Mutating an antibody Fv against an Emiliania huxleyi peptidylprolyl isomerase

The target is a peptidylprolyl isomerase from Emiliania huxleyi, or one domain of it: GATADTGSRVSVHYQGRLADGTVFDSSRREDGSVSPFSYTVGAGQGIRGWEQGIAGMQVGEVRRLTIPPALGYGEKGAGNVPPNATLIYDVELVRI

The starting design is an antibody Fv: VH: QVQLVQSGAEVKKPGASVKVSCRASGYTFLDHAISWVRQAPGQGLEWMGWINPDTGGTDYSQKLQGRVTMTTDTSTNTVYMELRTLQSDDTAVYYCARLSDGPPFYPEEEGKDVWGQGTTVTVSS VL: DVVMTQSPLSLPVTLGQPASISCRSSQSVDDDDGNKWLNWFQQGPGQSPRRLIYKASNRDSGVPDRFSGSGSGTDFTLKISRVEAEDVGVYYCMQTLHKPYTFGGGTKVEIK

Predicted structure:
């Protein structure tokens, strides 16, 4: 299928977890609603580990990204992500 | 504070090249792409493309494909835009900008757009 | 290329009064998920542009709530509920769904 290249408009489903399994973010809401996340690949809209990790994905592919803190939210953390966290994302490329 | 500071004005002859620099400070350079937009005198804005400094990936306007090259120097947190084979209709103010959509990945304050001050390039005989 | 047509080209307004700017695209800028890939920018006299609105209706960080965006498909509107002196300048819409990305021709807002 079509692939996610620099400049592609893509839609994904994702779930992000900490190393201990705690979910910190998801495209699927607790009320059961499902809204894919849409963005432009490489345009600086995602953290570095995400941008590197989704390169070359094909529509329908599910990929697991293990992102070290240096490519994630670093020493500062963000929201529900503590400082120096390793992130585990499961990403499904829904549409280009 | 987050800043993009561009190199100074340039006067060029048709057929020459220009290389405009855009130095970033106040944020993690590799976290965000840099876009380039130009504005001819008395006219509106024209999108040129962007570069991701982490991956080196670029996306250029088809009109400029083949004449534009964007590069980065991560040691100086600087993006360069080179436009070759200049013609008089390339006379414009060239802006670099950090444009992002904010959440969900970044706090709202880090998602604010940031623009350079502009670099005037004049192409004349 | 997708043509972005703004109206009016010039908009003299009285301080404290509302202003409304229209942007029409030659093709829909809605994607299959219902996202509206339409941005609004302001450029004050002698200044760099500044993004006001992204995805048709979302205000960028630090943009006052007197600015609002609406619309879908090919028809979009930027409204200023009460014009202030700092709002003078040229306003541009921009679509980012279809390559090349394109701007409207601009709407000049002036205080009369």
């Amino acid at each position: 299928g079509a692939t996610a290249d620099t400049g592609s408009r893509v839609s994904v489903h994702y779930q992000g977890r900490l190393a201990d399994g705690t979910v910190f973010d998801s495209s699927r809401r607790e009320d059961g609603s499902v809204s894919p996340f849409s963005y432009t690949v490489g345009a600086g809209q995602g953290i570095r580990g995400w941008e590197q990790g989704i390169a070359g994905m094909q529509v329908g592919e599910v990929r697991r990204l293990t992102i070290p803190p240096a490519l994630g939210y670093g020493e500062k953390g963000a929201g529900n992500v503590p400082p120096n966290a390793t992130l585990i994302y499961d990403v499904e490329l829904v549409r280009i | 504070q987050v800043q993009l500071v561009q190199s100074g004005a340039e006067v060029k002859k048709p057929g020459a090249s220009v290389k405009v620099s855009c130095r970033a400070s106040g944020y993690t350079f590799l976290d965000h792409a840099i876009s380039w937009v130009r504005q001819a005198p008395g006219q509106g804005l024209e999108w040129m493309g962007w570069i991701n400094p982490d991956t080196g990936g670029t996306d250029y306007s088809q009109k400029l494909q083949g004449r534009v090259t964007m590069t980065t120097d991560t040691s100086t947190n600087t993006v360069y835009m080179e436009l070759r084979t200049l013609q008089s209709d390339d006379t414009a103010v060239y802006y670099c900008a950090r444009l992002s959509d904010g959440p969900p990945f970044y706090p709202e304050e880090e998602g604010k757009d940031v623009w350079g001050q502009g670099t005037t390039v004049t192409v004349s005989s | 290329d997708v043509v972005m047509t703004q109206s009016p080209l010039s908009l003299p307004v009285t301080l404290g009064q509302p202003a409304s700017i229209s942007c029409r695209s030659s093709q829909s800028v809605d994607d299959d998920d219902g996202n509206k890939w339409l941005n609004w920018f302001q450029q004050g006299p002698g200044q760099s542009p500044r993004r006001l609105i992204y995805k048709a209706s979302n205000r960028d960080s630090g943009v006052p709530d007197r600015f609002s965006g609406s619309g879908s498909g090919t028809d979009f509107t930027l409204k200023i509920s009460r014009v202030e002196a700092e709002d003078v300048g040229v306003y541009y819409c921009m679509q980012t769904l279809h390559k090349p990305y394109t701007f409207g021709g601009g709407t000049k807002v002036e205080i009369k």

All structures and binding outcomes here are computed predictions, and none comes from an assay. Binder residues are labelled HC (heavy chain) or LC (light chain) and numbered sequentially along each chain.

In the starting model, HC Phe105 sits among target Phe37, Gln45, Gly46 and Trp50, flanked by HC Pro104 and Tyr106. HC Trp50 and Ala33 rest against the target loop around Ala43. Salt bridges join HC Asp54 to target Arg48 and LC Asp33 to target Arg95. Each candidate is compared with its parent, the best design so far.

1. HC aspartate 59 to serine is paired with LC tyrosine 101 to proline. The aspartate grazes target Gly7, and the tyrosine grazes target Arg9 and Thr40. Relative to the parent, the pair is predicted to disfavor complex formation and is dropped. No reliable pose emerges, though proline may distort the LC loop.

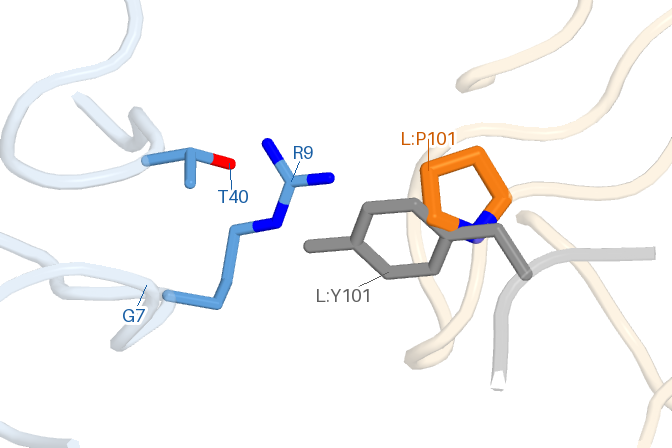
LC tyrosine 101 to proline near target Gly7, Arg9 and Thr40, with the old side chain gray, the new one orange and target residues blue. Only one of the repeated predictions is pictured each time, with dashes for its possible hydrogen bonds; the text counts only contacts that most of the models share.

2. HC aspartate 31 to asparagine comes with HC aspartate 54 to phenylalanine. The first aspartate brushes target Gly44, Gly46 and Arg48, while the second bridges to Arg48 and hydrogen-bonds to Gln52. Grafting both onto the parent leaves its predicted grip about unchanged, so the parent stays. HC Asn31 meets target Ile47, HC Phe54 lies against target Arg48, Glu51 and Gln52, and HC Pro107 reaches target Ala78. The added packing may offset the lost polar bonds, including one from LC Asp33 to target Ser38.

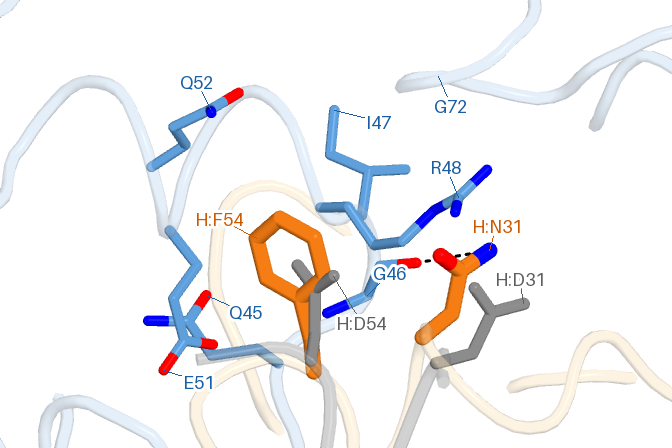
HC aspartate 54 to phenylalanine and aspartate 31 to asparagine, with target Ile47, Arg48, Glu51 and Gln52.

3. HC leucine 30 to isoleucine alters a side chain resting on target Arg48. Carrying it, the modelled complex appears less stable than the parent, and the mutation is discarded. The pose is uncertain, but branching closer to the backbone may fit this site poorly.

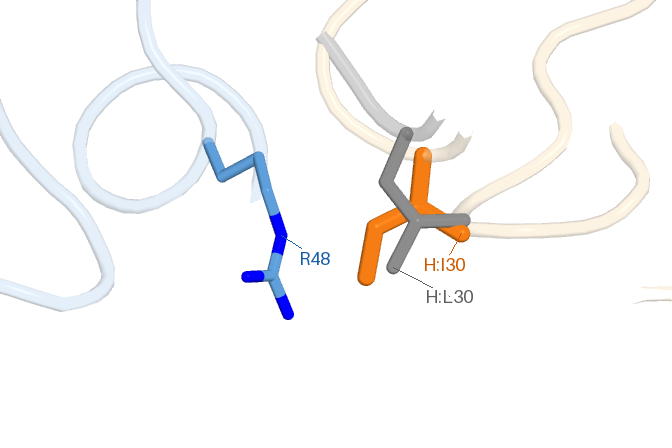
HC leucine 30 to isoleucine beside target Arg48.

4. HC leucine 30 to aspartate changes the same contact with target Arg48, while HC threonine 58 to tyrosine changes a marginal one with target Thr6. In the prediction, the pair seems to disfavor complex formation, and the parent stands. There is no dependable structure to explain why, but an acid placed near an arginine evidently guarantees no gain.

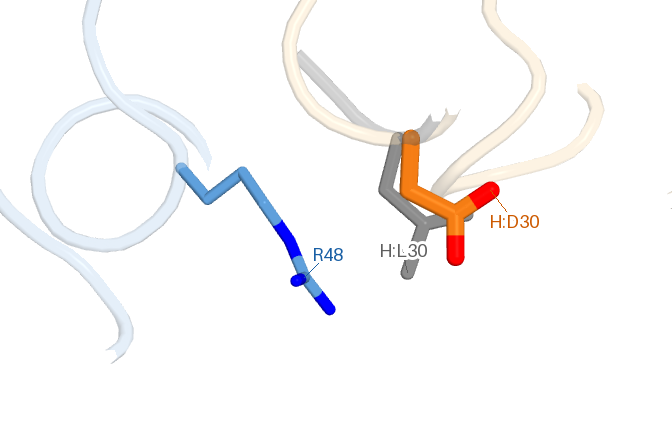
HC leucine 30 to aspartate beside target Arg48.

5. HC aspartate 31 to phenylalanine joins LC aspartate 33 to tyrosine. HC Asp31 skims target Gly44, Gly46 and Arg48, whereas LC Asp33 hydrogen-bonds to target Ser11 and Ser38, touches Pro36 and pairs with Arg95. Together the mutations loosen the parent's predicted grip and are set aside. The new contacts are unresolved, but losing the LC polar network is a plausible cost.

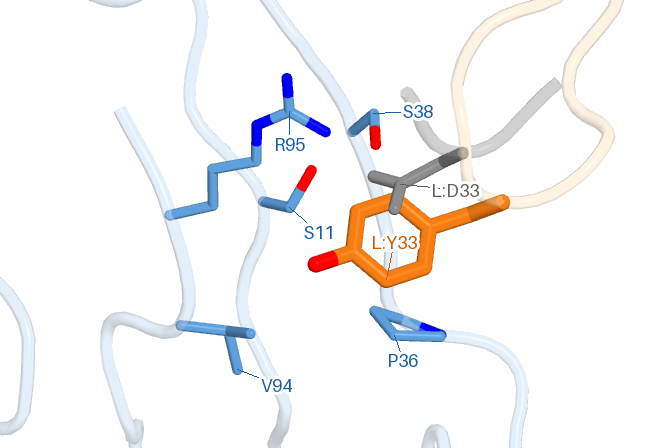
LC aspartate 33 to tyrosine among target Ser11, Pro36, Ser38 and Arg95.

6. LC aspartate 32 to serine accompanies LC lysine 99 to phenylalanine. The aspartate lies against target Arg95, and the lysine hydrogen-bonds to the backbone of target Gly7. With both mutations, the computed complex appears less stable, so neither is kept. The binder cannot be placed with confidence, but removing a charge near the arginine or a hydrogen-bond donor could be responsible.

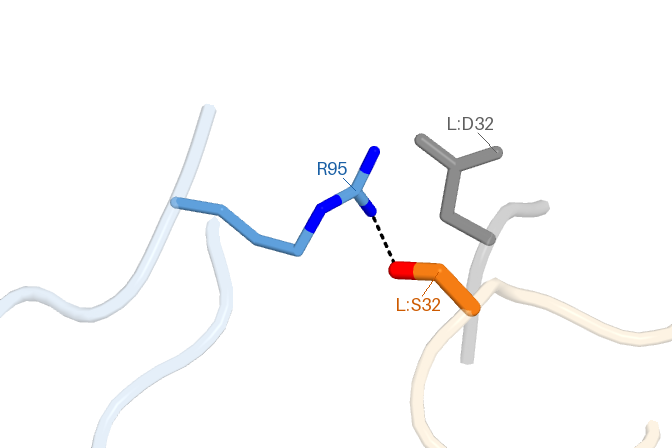
LC aspartate 32 to serine beside target Arg95.

7. HC glycine 102 to proline and LC aspartate 60 to leucine change CDR-H3 and CDR-L2 residues that make no lasting target contact. The pair is predicted to favor complex formation, and this candidate becomes the parent. Neither new residue settles on the target, but HC Phe105 now reaches target Tyr89. Proline may shape the loop that presents this ring, although its effect cannot be separated from the leucine's.

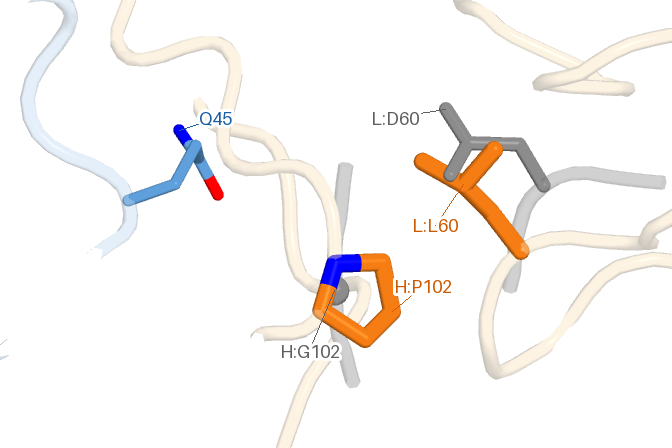
HC glycine 102 to proline and LC aspartate 60 to leucine, with target Gln45.

8. HC proline 103 to glycine changes the next CDR-H3 residue, which lightly touches target Gln45. Grafting it onto the parent greatly improves the predicted grip, and it is carried forward. Glycine makes no steady contact, but HC Phe105 adds target Ile47. Target Arg9 gains a hydrogen bond to the LC Thr96 backbone while losing its contacts with LC Asp31 and Leu97, including a salt bridge. Interrupting a run of prolines probably lets the loop seat its phenylalanine better.

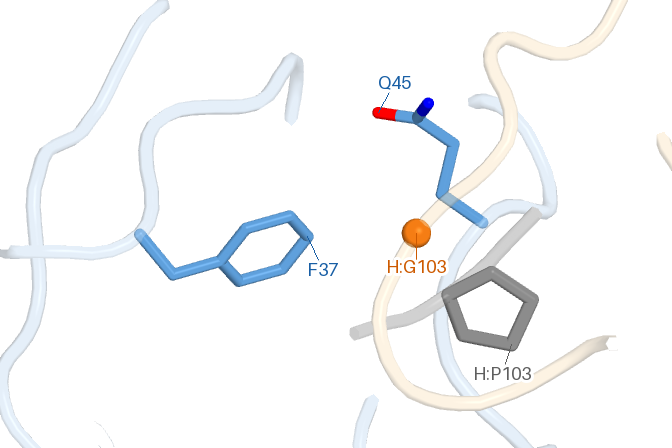
HC proline 103 to glycine near target Phe37 and Gln45.

9. HC glycine 103 to asparagine puts a side chain back at this now uncontacted position. Carrying it, the modelled complex appears less stable than the parent, so glycine stays. Yet the asparagine touches target Phe37 and hydrogen-bonds to the Gln45 backbone. Since glycine outperforms both proline and asparagine, backbone freedom or small size may matter more here than added contacts.

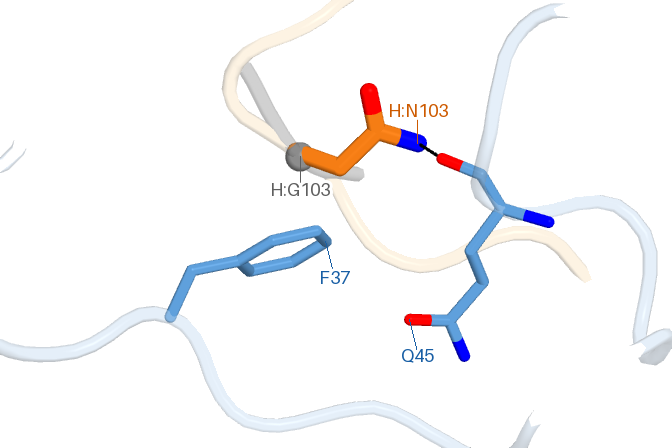
HC glycine 103 to asparagine near target Phe37 and Gln45.

10. HC glycine 111 to threonine is combined with LC leucine 97 to glutamine. The glycine has no persistent target contact, and the leucine only grazes target Arg9. Relative to the parent, the pair is predicted to favor complex formation, and both are adopted. Threonine also stays off the target and glutamine still grazes Arg9, so the contacts do not explain the gain.

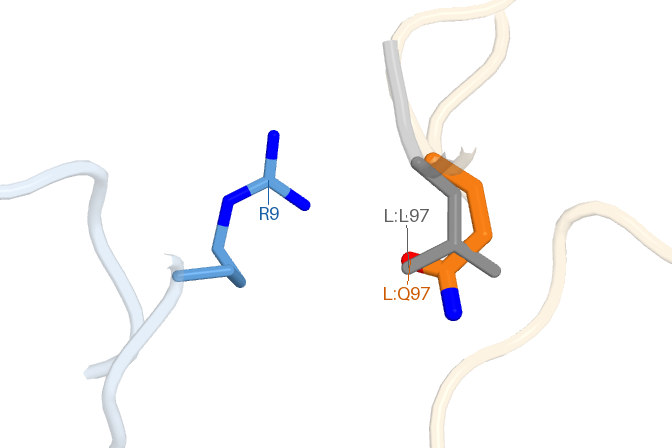
LC leucine 97 to glutamine beside target Arg9.

11. HC leucine 30 to isoleucine returns with HC alanine 33 to valine. The old residues rest on target Arg48 and Ala43, respectively. Adding the pair sharply loosens the predicted grip, and the parent is retained. Both contacts persist and HC Tyr106 gains a hydrogen bond to target Gly46, but HC Trp50 loses target Gly7 and HC Asp101 loses its backbone bond to target Gln45. Isoleucine alone is unfavorable in candidate 3, and valine may add crowding.

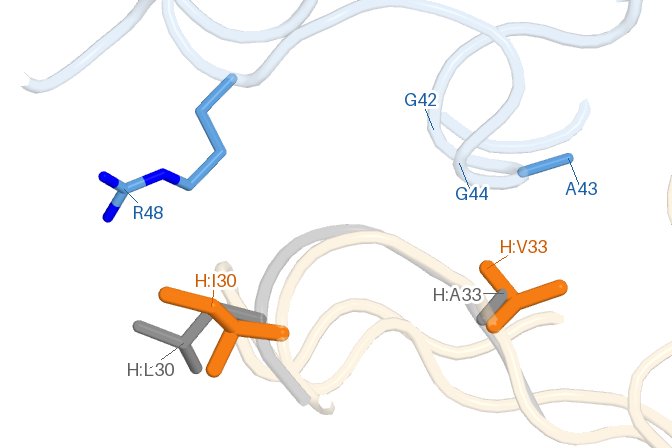
HC alanine 33 to valine and leucine 30 to isoleucine, with target Gly42, Ala43, Gly44 and Arg48.

12. HC alanine 33 to asparagine comes with HC aspartate 54 to tryptophan. The alanine touches target Ala43, and the aspartate bonds to target Arg48 and Gln52. The resulting complex is computed to be far less stable than the parent and is rejected. No trustworthy pose is available, but extra bulk against the target loop and a lost salt bridge could both contribute.

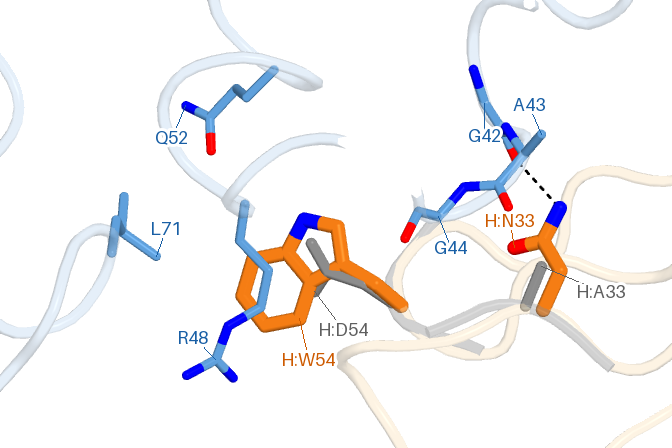
HC alanine 33 to asparagine and aspartate 54 to tryptophan, with target Ala43, Arg48 and Gln52.

13. HC proline 104 to arginine replaces a ring nestled against target Tyr14 and Phe37. The mutation is predicted to strongly disfavor complex formation and is not kept. Arginine retains both neighbors and hydrogen-bonds to target Tyr14 and the Ser26 backbone, but brings its positive charge near target Arg29. HC Asp101 and Tyr106 also lose contacts with target Gln45. Repulsion and an altered loop shape probably outweigh the new bonds.

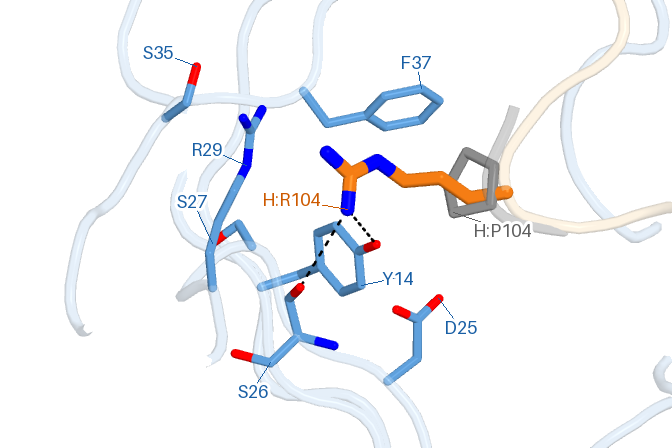
HC proline 104 to arginine among target Tyr14, Ser26, Arg29 and Phe37.

14. HC aspartate 101 to alanine is paired with HC phenylalanine 105 to methionine. The aspartate's backbone bonds to target Gln45, and the phenylalanine fills the pocket lined by target Phe37, Ile47, Trp50 and Tyr89. These mutations loosen the parent's modelled grip and are dropped. Alanine touches target Gln45 without the hydrogen bond, and methionine misses Gln45 and Tyr89, though LC Gln97 gains a bond to target Arg9. A flexible chain may fill this aromatic pocket less well than a ring, but neither mutation is tested alone.

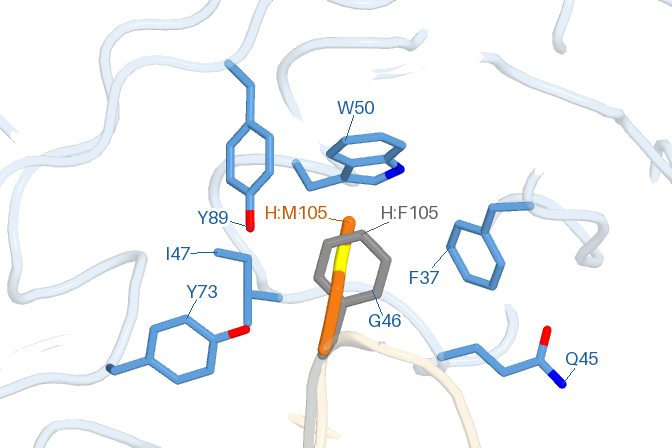
HC phenylalanine 105 to methionine among target Phe37, Ile47, Trp50, Tyr73 and Tyr89.

15. LC glutamine 97 to leucine restores the starting residue at a glancing contact with target Arg9. Carrying it, the modelled complex appears about as stable as the parent, which keeps glutamine. Leucine touches the arginine just as lightly. This suggests that HC Thr111 supplies most of the gain in candidate 10, perhaps through loop shape.

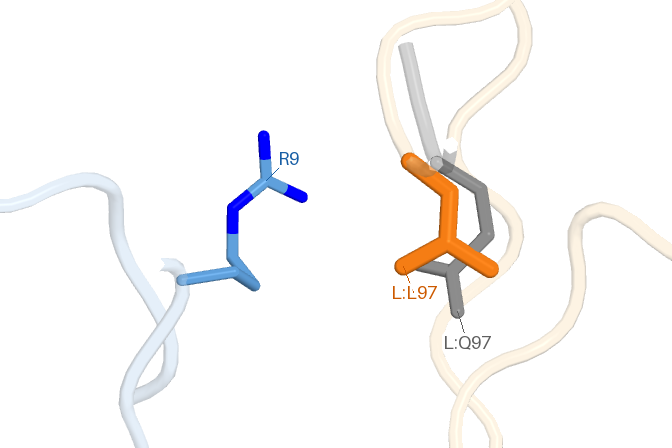
LC glutamine 97 to leucine beside target Arg9.

16. HC glycine 57 to isoleucine enlarges a CDR-H2 residue that just reaches target Thr6. Relative to the parent, it is predicted to disfavor complex formation by a wide margin, so glycine remains. Isoleucine presses against target Thr6, while HC Trp50 loses target Thr6 and Gly7, and HC Asp101 loses its bond to target Gln45. The added bulk may wedge the surfaces apart.

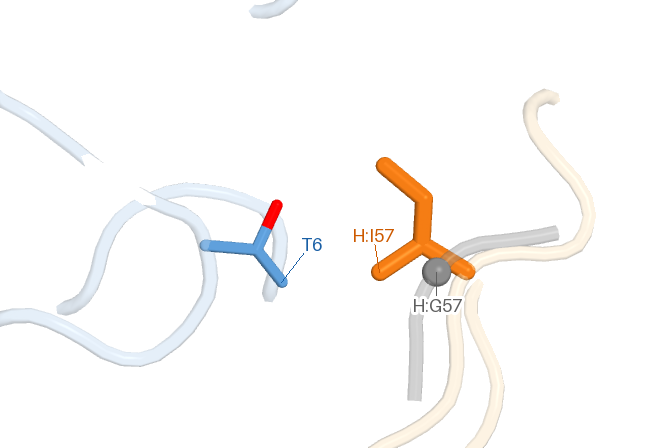
HC glycine 57 to isoleucine beside target Thr6.

17. LC tryptophan 37 to phenylalanine accompanies LC threonine 96 to serine. The tryptophan covers target Arg9 and Ser38, and the threonine's backbone bonds to Arg9. Grafting both onto the parent weakens its predicted grip, and neither is retained. Serine preserves the backbone bond and LC Gln97 gains a bond to target Arg9, but phenylalanine falls short of target Ser38. Reduced coverage may explain the loss, although serine could share the blame.

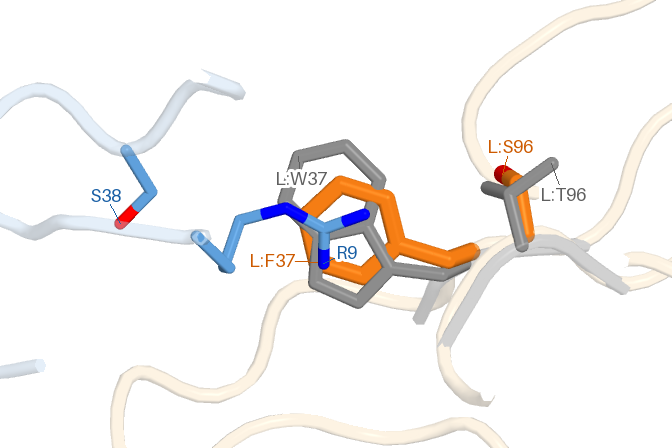
LC tryptophan 37 to phenylalanine and threonine 96 to serine, with target Arg9 and Ser38.

The best design overall is candidate 10: VH: QVQLVQSGAEVKKPGASVKVSCRASGYTFLDHAISWVRQAPGQGLEWMGWINPDTGGTDYSQKLQGRVTMTTDTSTNTVYMELRTLQSDDTAVYYCARLSDPGPFYPEEETKDVWGQGTTVTVSS VL: DVVMTQSPLSLPVTLGQPASISCRSSQSVDDDDGNKWLNWFQQGPGQSPRRLIYKASNRLSGVPDRFSGSGSGTDFTLKISRVEAEDVGVYYCMQTQHKPYTFGGGTKVEIK

It carries HC glycine 102 to proline, proline 103 to glycine and glycine 111 to threonine, with LC aspartate 60 to leucine and leucine 97 to glutamine. Its interface is modelled with confidence, and its predicted binding is far better than the starting design's.

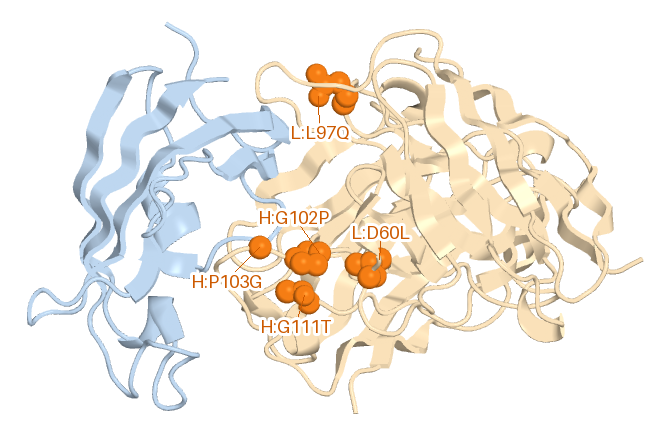
The final complex, with the target pale blue, the binder pale orange and side chains that differ from the start as orange spheres.

Against this target, the predictions favor an aromatic ring at HC 105 in the pocket of target Phe37, Ile47, Trp50 and Tyr89, flanked by HC Pro104 and Tyr106. The gains come from positions that hardly touch the target, most clearly glycine at HC 103 following proline at HC 102, and probably threonine at HC 111.

Around that core, they favor small residues at HC 33 and 57, leaving HC Trp50 room against the target, and leucine at HC 30 beside target Arg48. Aspartate at HC 54 pairs with that arginine, although phenylalanine is tolerated alongside HC Asn31. Paired mutations tentatively support keeping LC Asp32 and Asp33 near target Arg95, and the broad LC Trp37 ring over target Arg9 and Ser38. The predictions argue against positive charge near target Arg29, bulk near target Thr6 and Ala43, and trading HC Gly103 or Pro104 for extra hydrogen bonds.